The target is a GNAT acetyltransferase domain-containing protein from Alphaproteobacteria. The site is mainly a glycine-rich loop running into a helix, with a second helix nearby, and the binder is a 68-residue minibinder.

Target sequence: MQENSFERNGYRITDQRSAFDLAAAHRLLSTSYWSPGIPPETVAKAAANAWTFCLLAPDGAFVGMARFVTDRATFAYLADVIIDPAHRGHGLGKWLVECLHSLPEILACRRLMLMTADAQPLYARIGYTPLKSPERAMEVARPGIYSQAASTPGAEAAMDRAACGD

Starting binder: QPPPGETPAEREARQRAFLRELLARLPPSLPGYEDALRADDPAAFLRKRGLDPDRLTDAAFEEFLIFY

Predicted structure:
């Protein structure tokens, strides 16, 4: 069930489920600053329940990904934009994000969101801004959920209560 | 994040160190990047490439390399 594909210089972006390489994706995401310690079964579940795009190198290798957590109609949260270190420095991340934001179903969404620690100016080039009314945004945050302390019964609950009790 | 009490010279040195590290990991064909390392205003170059000169963190570095 192929739906969307983009090609440039032998690289291919696709949302075909068969293109997803769990071992490669888990390896990349485990090295990221935003998901250290993520279990591979969590990577698989997140990719299966999102609109996931794979970046394939000319030899067919999985070398990057991005995903939207989305109803494909009203809202989309961009997550896990990542490129294999050996393929960085060639504009592939920018191309991937641009392709994803050209999709008609994404263009029809009333709100797109993402979280980034320190790359706000990169995503501003795509059209993202800081929240206009940040006081309207609310969360339940579970920092450290993939750490050893977070996997211990009780530690995660205590951490969650502390985060909410700001 | 910039250290508290950072002087303008220290800020420029930190910005140039960040640029040097980028050069070590990027293809040599990145236009104007080496010249920007030696320019009068490394902060202007960083902003032009989508980096905040006052938030040159490991996260910013990683995302820059992913994006560009």
């Amino acid at each position: 069930m192929q739906e969307n594909s983009f090609e440039r210089n032998g690289y291919r972006i696709t949302d075909q489920r068969s293109a997803f390489d769990l071992a490669a994706a888990h390896r990349l995401l485990s090295t990221s600053y935003w998901s250290p310690g993520i279990p591979p079964e969590t990577v698989a579940k997140a990719a299966a329940n999102a609109w996931t795009f794979c970046l394939l190198a000319p030899d067919g290798a999985f070398v990057g990904m991005a995903r939207f957590v989305t109803d494909r109609a009203t809202f989309a949260y961009l997550a896990d934009v990542i490129i294999d270190p050996a393929h960085r420095g060639h504009g592939l991340g920018k191309w991937l994000v641009e392709c994803l934001h050209s999709l008609p179903e994404i263009l029809a969404c009333r709100r797109l969101m993402l979280m980034t620690a320190d790359a706000q100016p990169l995503y501003a080039r795509i059209g993202y801004t800081p929240l206009k009314s940040p006081e309207r945004a609310m969360e339940v945050a579970r920092p450290g959920i993939y750490s050893q302390a977070a996997s211990t019964p009780g530690a995660e609950a205590a951490m969650d209560r502390a985060a909410c009790g700001d | 994040q910039p250290p508290p009490g950072e002087t303008p010279a220290e800020r420029e040195a930190r910005q140039r160190a960040f640029l040097r590290e980028l050069l070590a990991r990027l293809p040599p064909s990145l236009p104007g990047y080496e010249d920007a390392l030696r320019a009068d205003d490394p902060a202007a170059f960083l902003r032009k490439r989508g980096l905040d000169p006052d938030r040159l963190t490991d996260a910013a570095f990683e995302e820059f390399l992913i994006f560009y």

The site centres on target V81 through V97, plus D118, L122 and R125. All structures here are predicted and all outcomes come from comparing computed interfaces, with nothing measured. The starting binder, our first running best, has no reliably predicted placement.

Once the P27Q and I66Q variant is adopted, the binder is predicted to bind more loosely. The edits sit in a loop and helix 4, respectively. Neither design docks convincingly, so contacts can't explain the drop, and the start stays.

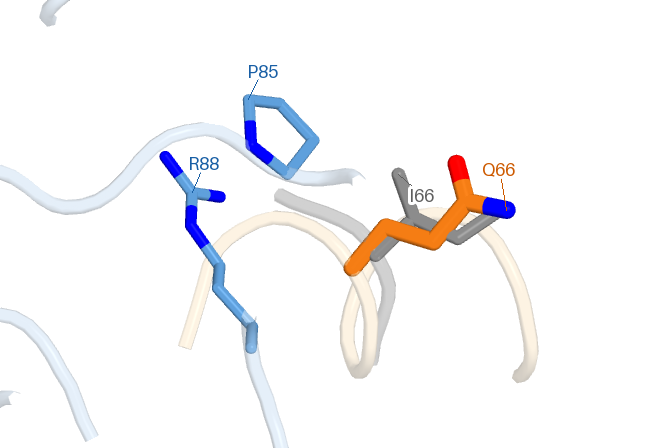
I66Q near target P85 and R88, with the old binder overlaid on the new pose (old side chain gray, new orange, target residues blue). Each close-up shows one of several predicted models, with close polar atoms joined by dashes; the description keeps to bonds found in a majority of the models.

For the P27S and R49W variant, the computed result is a gain in binding over the running best. The binder now settles into place, with S27 against target H90 and W49, in helix 3, grazing target L122 and R125. Either edit could be responsible, and both carry forward.

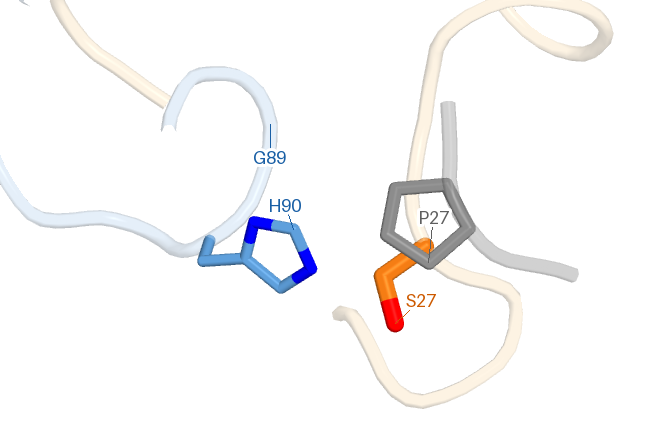
P27S beside target G89 and H90.

If S27Q is engineered into this binder, the target is expected to find it an essentially unchanged partner. Q27 still rests on target H90, and adds a hydrogen bond to it and a backbone bond to G89. Binder F67 loses its backbone bond to target G93, however, which may cancel the benefit. S27 stays.

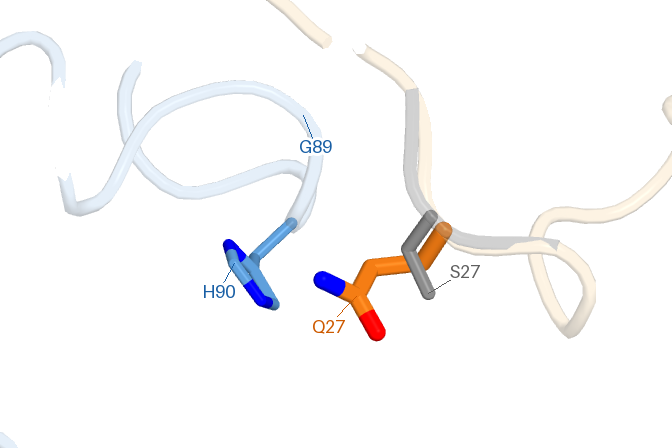
S27Q beside target G89 and H90.

L23A, S27D, L30N and I66N on the target: predicted impairment. Binder L23, in helix 1, has no steady contact and loop residue L30 only a glancing one, but S27 meets target H90, and I66 nestles among target W34, V81, I82, I83, R88 and D166. The variant has no dependable placement. Disturbed packing is a plausible cause, and all four edits are dropped.

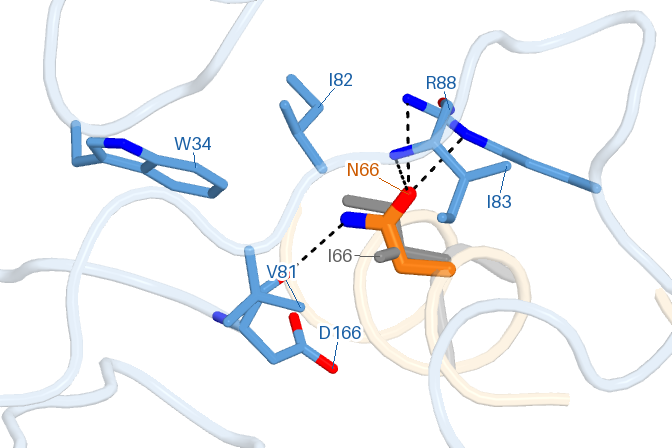
I66N among target W34, V81, I82, I83, R88 and D166.

Binder with S27Q, S29D, L30S and F61L — a stronger predicted hit than the running best. Q27 adds a backbone bond to target G89, and D29, in the same binder loop, hydrogen-bonds to target H90, where S29 has no steady contact. S30 only brushes the target loop, and position 61, in helix 4, stays off the interface. Aspartate is a good acceptor for a histidine NH, and S27Q alone is neutral, so D29 is a likely but unproven contributor. All four are kept.

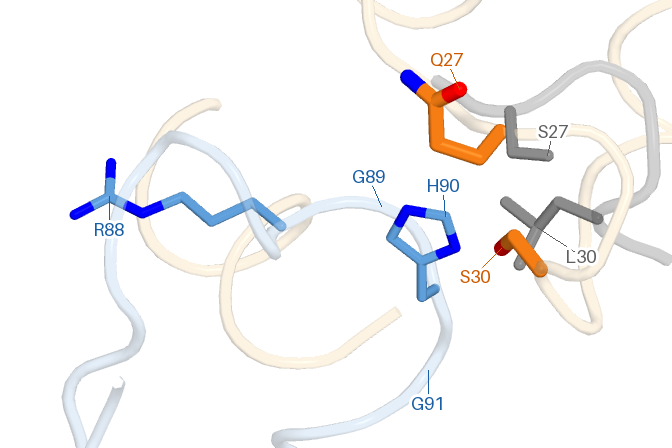
S27Q and L30S along target R88, G89, H90 and G91.

With L26A and I66R adopted, the modelled binder holds on far more loosely. In the running best, loop residue L26 leans on target G89, and I66 on target V81, I82, I83 and R88. After the edits, no clear binding mode emerges. Alanine may leave a gap, and arginine may be repelled by target R88. Neither is kept.

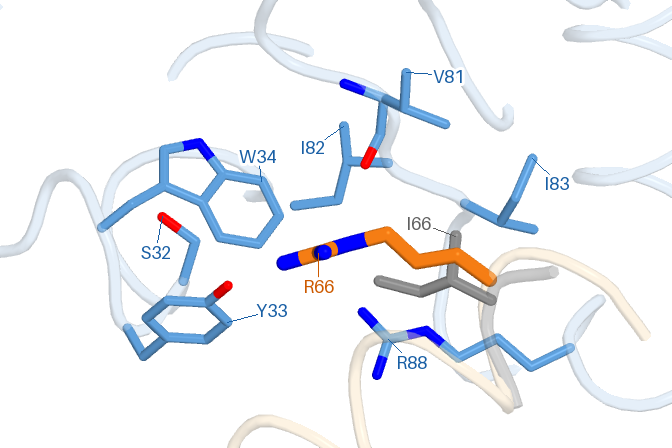
I66R overlaid on the earlier pose, near target W34, V81, I83 and R88.

For T57K and L65T, the binding prediction is a large loss. Binder loop residue T57 hydrogen-bonds to target D118, while L65, in helix 4, lies against target R88 and makes a backbone bond to G89. The variant can't be placed reliably. Short, beta-branched threonine may be a poor substitute for a helical leucine, though T57K could also matter. Both are discarded.

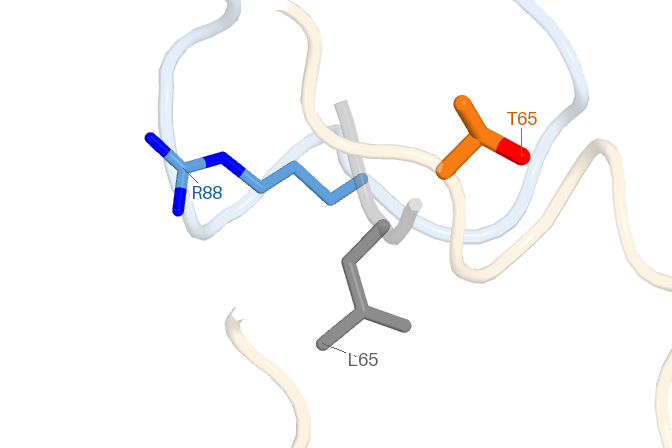
L65T next to target R88.

If R25L, L26F, L65E and I66V go in, the target is predicted to find this a far looser partner. Replacing R25, in helix 1, removes a positive charge near target R88, which sounds helpful. But the other edits all alter residues that pack against the target loop, perhaps explaining why docking becomes uncertain. The running best stands.

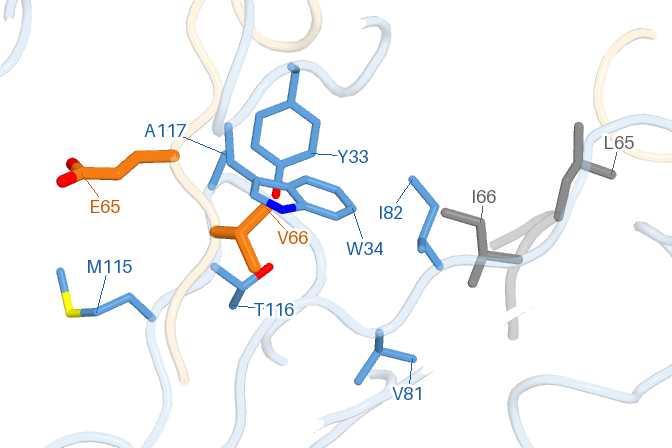
I66V and L65E overlaid on the earlier pose, with target Y33, W34, V81, I82 and M115 through A117.

L65Y and I66E on the target: severe impairment expected. The old pair makes backbone bonds to target G89 and G93, and the new pair gives no trustworthy pose. Burying glutamate against target V81 through I83 could be costly, and tyrosine may not fit leucine's space. Neither carries forward.

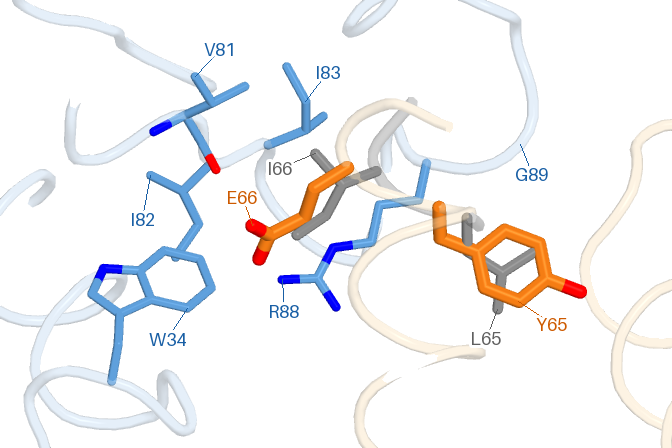
I66E and L65Y overlaid on the earlier pose, near target V81 through I83, R88 and G89.

Binder with E62D and I66D — a much weaker predicted hit. E62, in helix 4, forms a salt bridge with target R88. Aspartate keeps that charge with less reach, while at 66 it puts a charge where isoleucine packs. Either might explain why the binder no longer docks convincingly, and both are dropped.

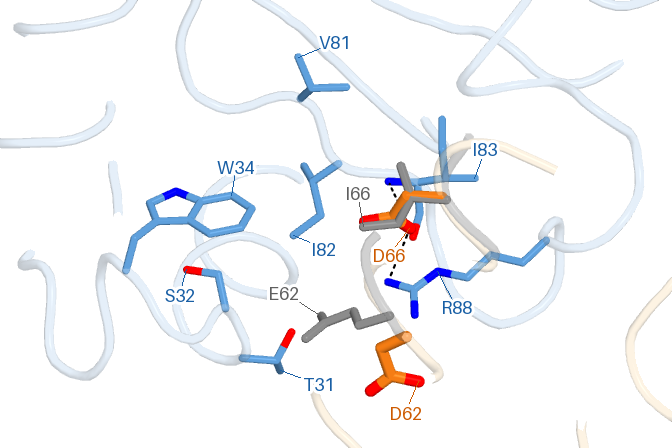
I66D and E62D with target W34, V81 through I83 and R88.

Once I66Q and F67Y are adopted, the binder is predicted to bind more tightly. Q66 retains most of isoleucine's packing and adds hydrogen bonds to target R88 and the backbone of V81 and I83. A neutral amide can both donate and accept, which suits exposed loop backbone. Its helix 4 neighbour Y67 still lies on target K94, V97 and L122, but gives up phenylalanine's contacts with Y123 and I126 and its backbone bond to G93. Binder T57 also lets go of target D118, and binder A59 and E63 of target Y33. Both edits are kept. I66Q is also part of the losing first variant, so context probably matters.

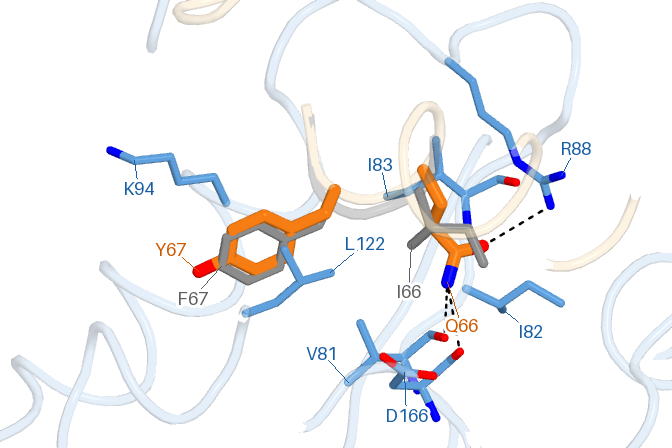
I66Q and F67Y with target V81, I83, R88, K94 and L122.

For A44E, computed binding shows a loss relative to the running best. This helix 3 position has no steady target contact before or after, so the contacts offer no explanation. A44 stays.

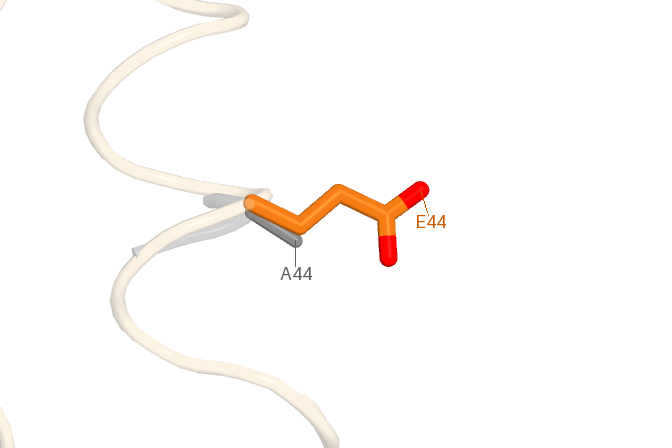
A44E, with no target residue close enough to draw.

If L65P and Y67F are engineered in, the target is expected to find a far looser partner. Binder L65 and Y67 make backbone bonds to target G89 and K94, whereas the variant has no settled placement. Phenylalanine is tolerated in earlier designs, so suspicion falls on proline, which lacks a backbone NH and distorts helices. Both are rejected.

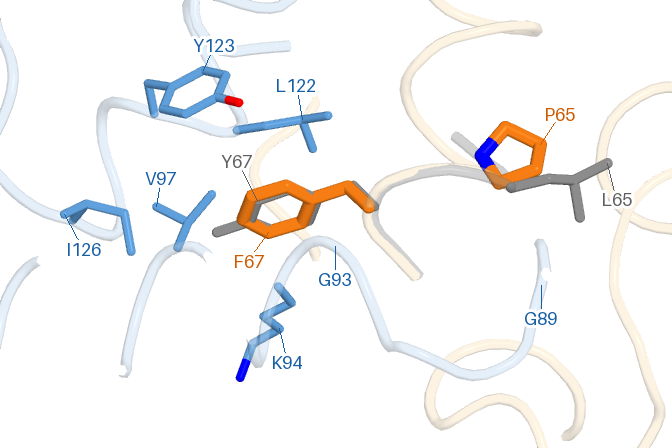
Y67F and L65P with target G89, G93, K94, V97 and L122.

E62G on the target: predicted impairment. The salt bridge to target R88 dwindles to a faint contact, and binder L65 stops packing against that arginine too. This single edit suggests that glutamate helps hold R88 in place, though glycine may also loosen helix 4. E62 is retained.

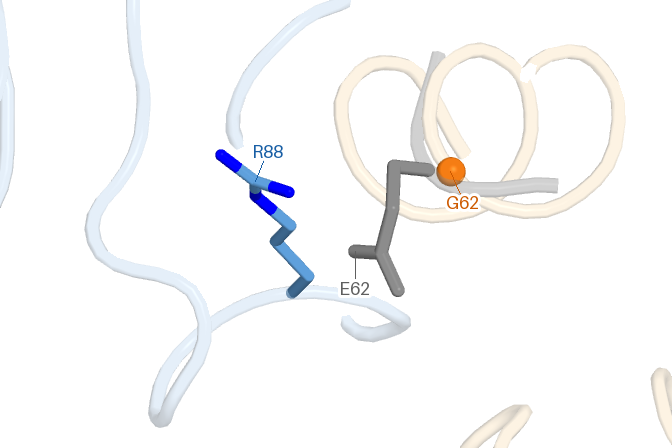
E62G next to target R88.

Binder with G32A — a stronger predicted hit than the running best. Neither residue touches the target steadily, so contacts don't account for it. Alanine may stabilize helix 2, since it favors helices more than glycine does. The edit carries forward.

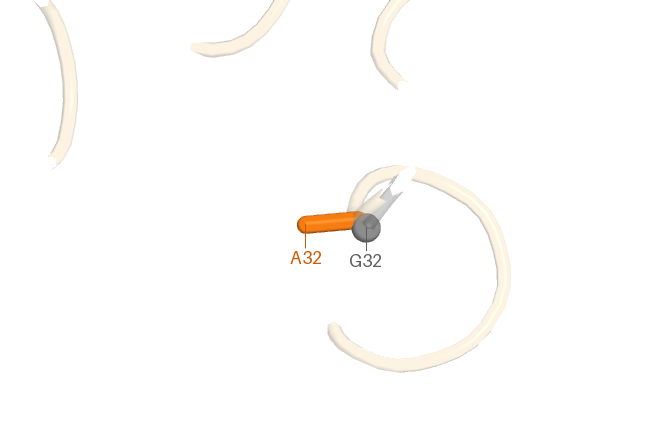
G32A, with no target residue within drawing range.

Once Q27Y and A59Y are adopted, the binder is expected to bind far more loosely. Binder Q27 sits against target G89 and H90, with a backbone bond to G89, while A59, in helix 4, has no lasting contact. With the two tyrosines, the binder finds no reliable position on the target. A bulky ring might crowd either spot, but the pair can't tell us which. Both edits are dropped.

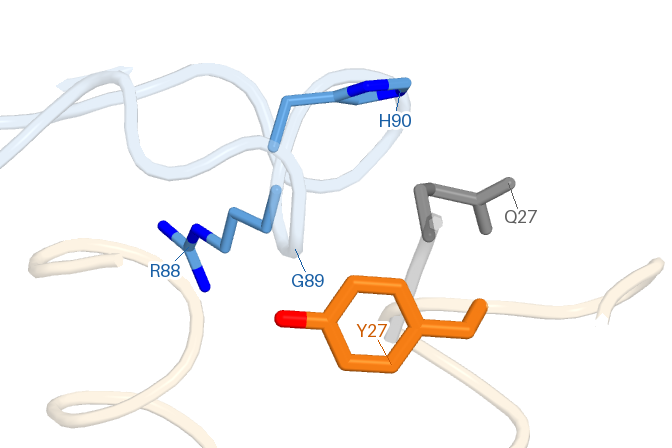
Q27Y overlaid on the earlier pose, near target R88, G89 and H90.

For Q66I, the computed result is a loss in binding relative to the running best. Isoleucine still packs into the target loop and keeps the backbone bond to G93, but cannot make glutamine's hydrogen bonds to target V81, I83 and R88. Binder P31, R55 and T57 gain contacts with target G91, A117 and D118, apparently too little to compensate. This isolates glutamine's advantage in this background, and Q66 stays.

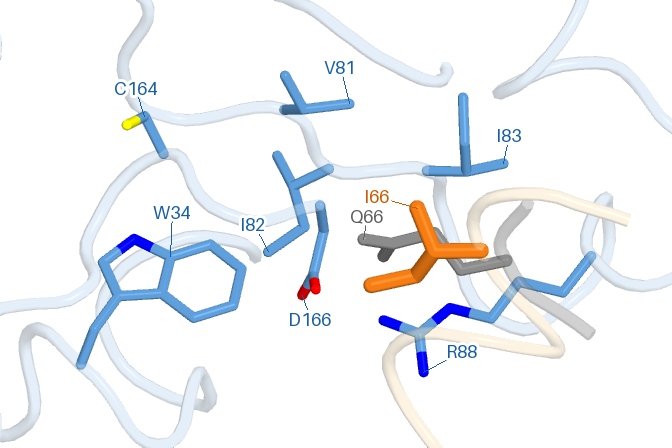
Q66I among target W34, V81, I82, I83, R88 and D166.

If R25K and L65K are engineered in, the target is predicted to find the binder a far looser partner. K25, like the arginine it replaces, only skims the target loop. K65 keeps the backbone bond to target G89 but loses leucine's packing against R88. That loss, together with a new positive charge near the target arginine, makes L65K the likelier cause, although neither edit is tested alone. Neither is kept.

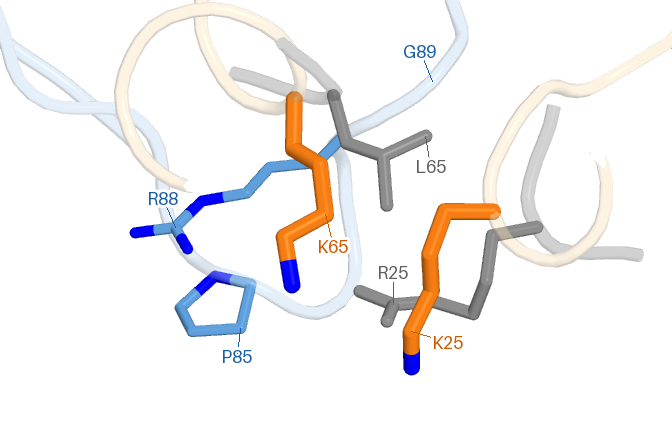
L65K and R25K with target P85, R88 and G89.

The overall best is the design reached with G32A. Relative to the start, it carries P27Q, S29D, L30S, G32A, R49W, F61L, I66Q and F67Y. It has a confidently modelled interface and is predicted to bind far better than the starting binder.

Final binder: QPPPGETPAEREARQRAFLRELLARLQPDSPAYEDALRADDPAAFLRKWGLDPDRLTDAALEEFLQYY

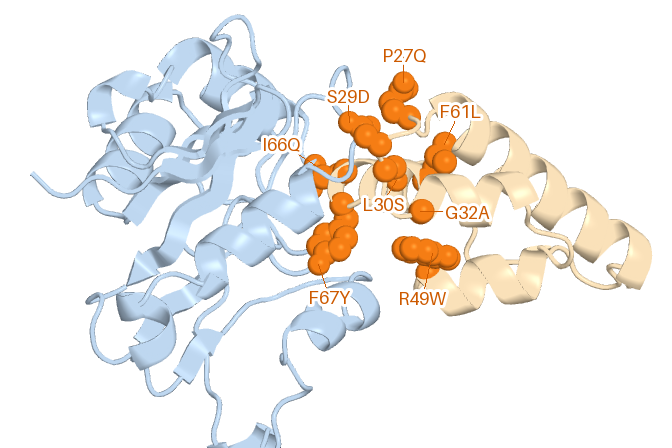
The whole final complex, with the target pale blue, the binder pale orange and the side chains that differ from the start as orange spheres.

So what does this target want? The predictions favor a binder that lays the end of helix 4 along the glycine-rich loop and the start of the following helix, with binder L65, Q66, Y67 and Y68 making backbone bonds to target G89, G93, K94 and G91, respectively. Target R88 is the hub. It is best served by glutamate at binder 62 for a salt bridge, leucine at 65 for packing, and glutamine at 66, whose neutral amide also reaches the backbone of target V81 and I83. Aromatic side chains at 67 and 68 cover target K94 and L122, though tyrosine's merit over phenylalanine at 67 is never isolated.

A second patch pairs binder Q27 and D29 with target G89 and H90, where modestly sized polar side chains appear to suit. At the edge, binder R55 forms a salt bridge with target D118, while Y68 and the backbone of K48 hydrogen-bond to target R125. No variant tests those three positions. Away from the interface, alanine is favored over glycine at 32 and over glutamate at 44.

The predictions argue against shortening E62, putting a charge at 66, or replacing L26 or L65. Apart from E62G, that evidence comes from combined edits, so treat it as a recurring pattern in which the blame may be shared.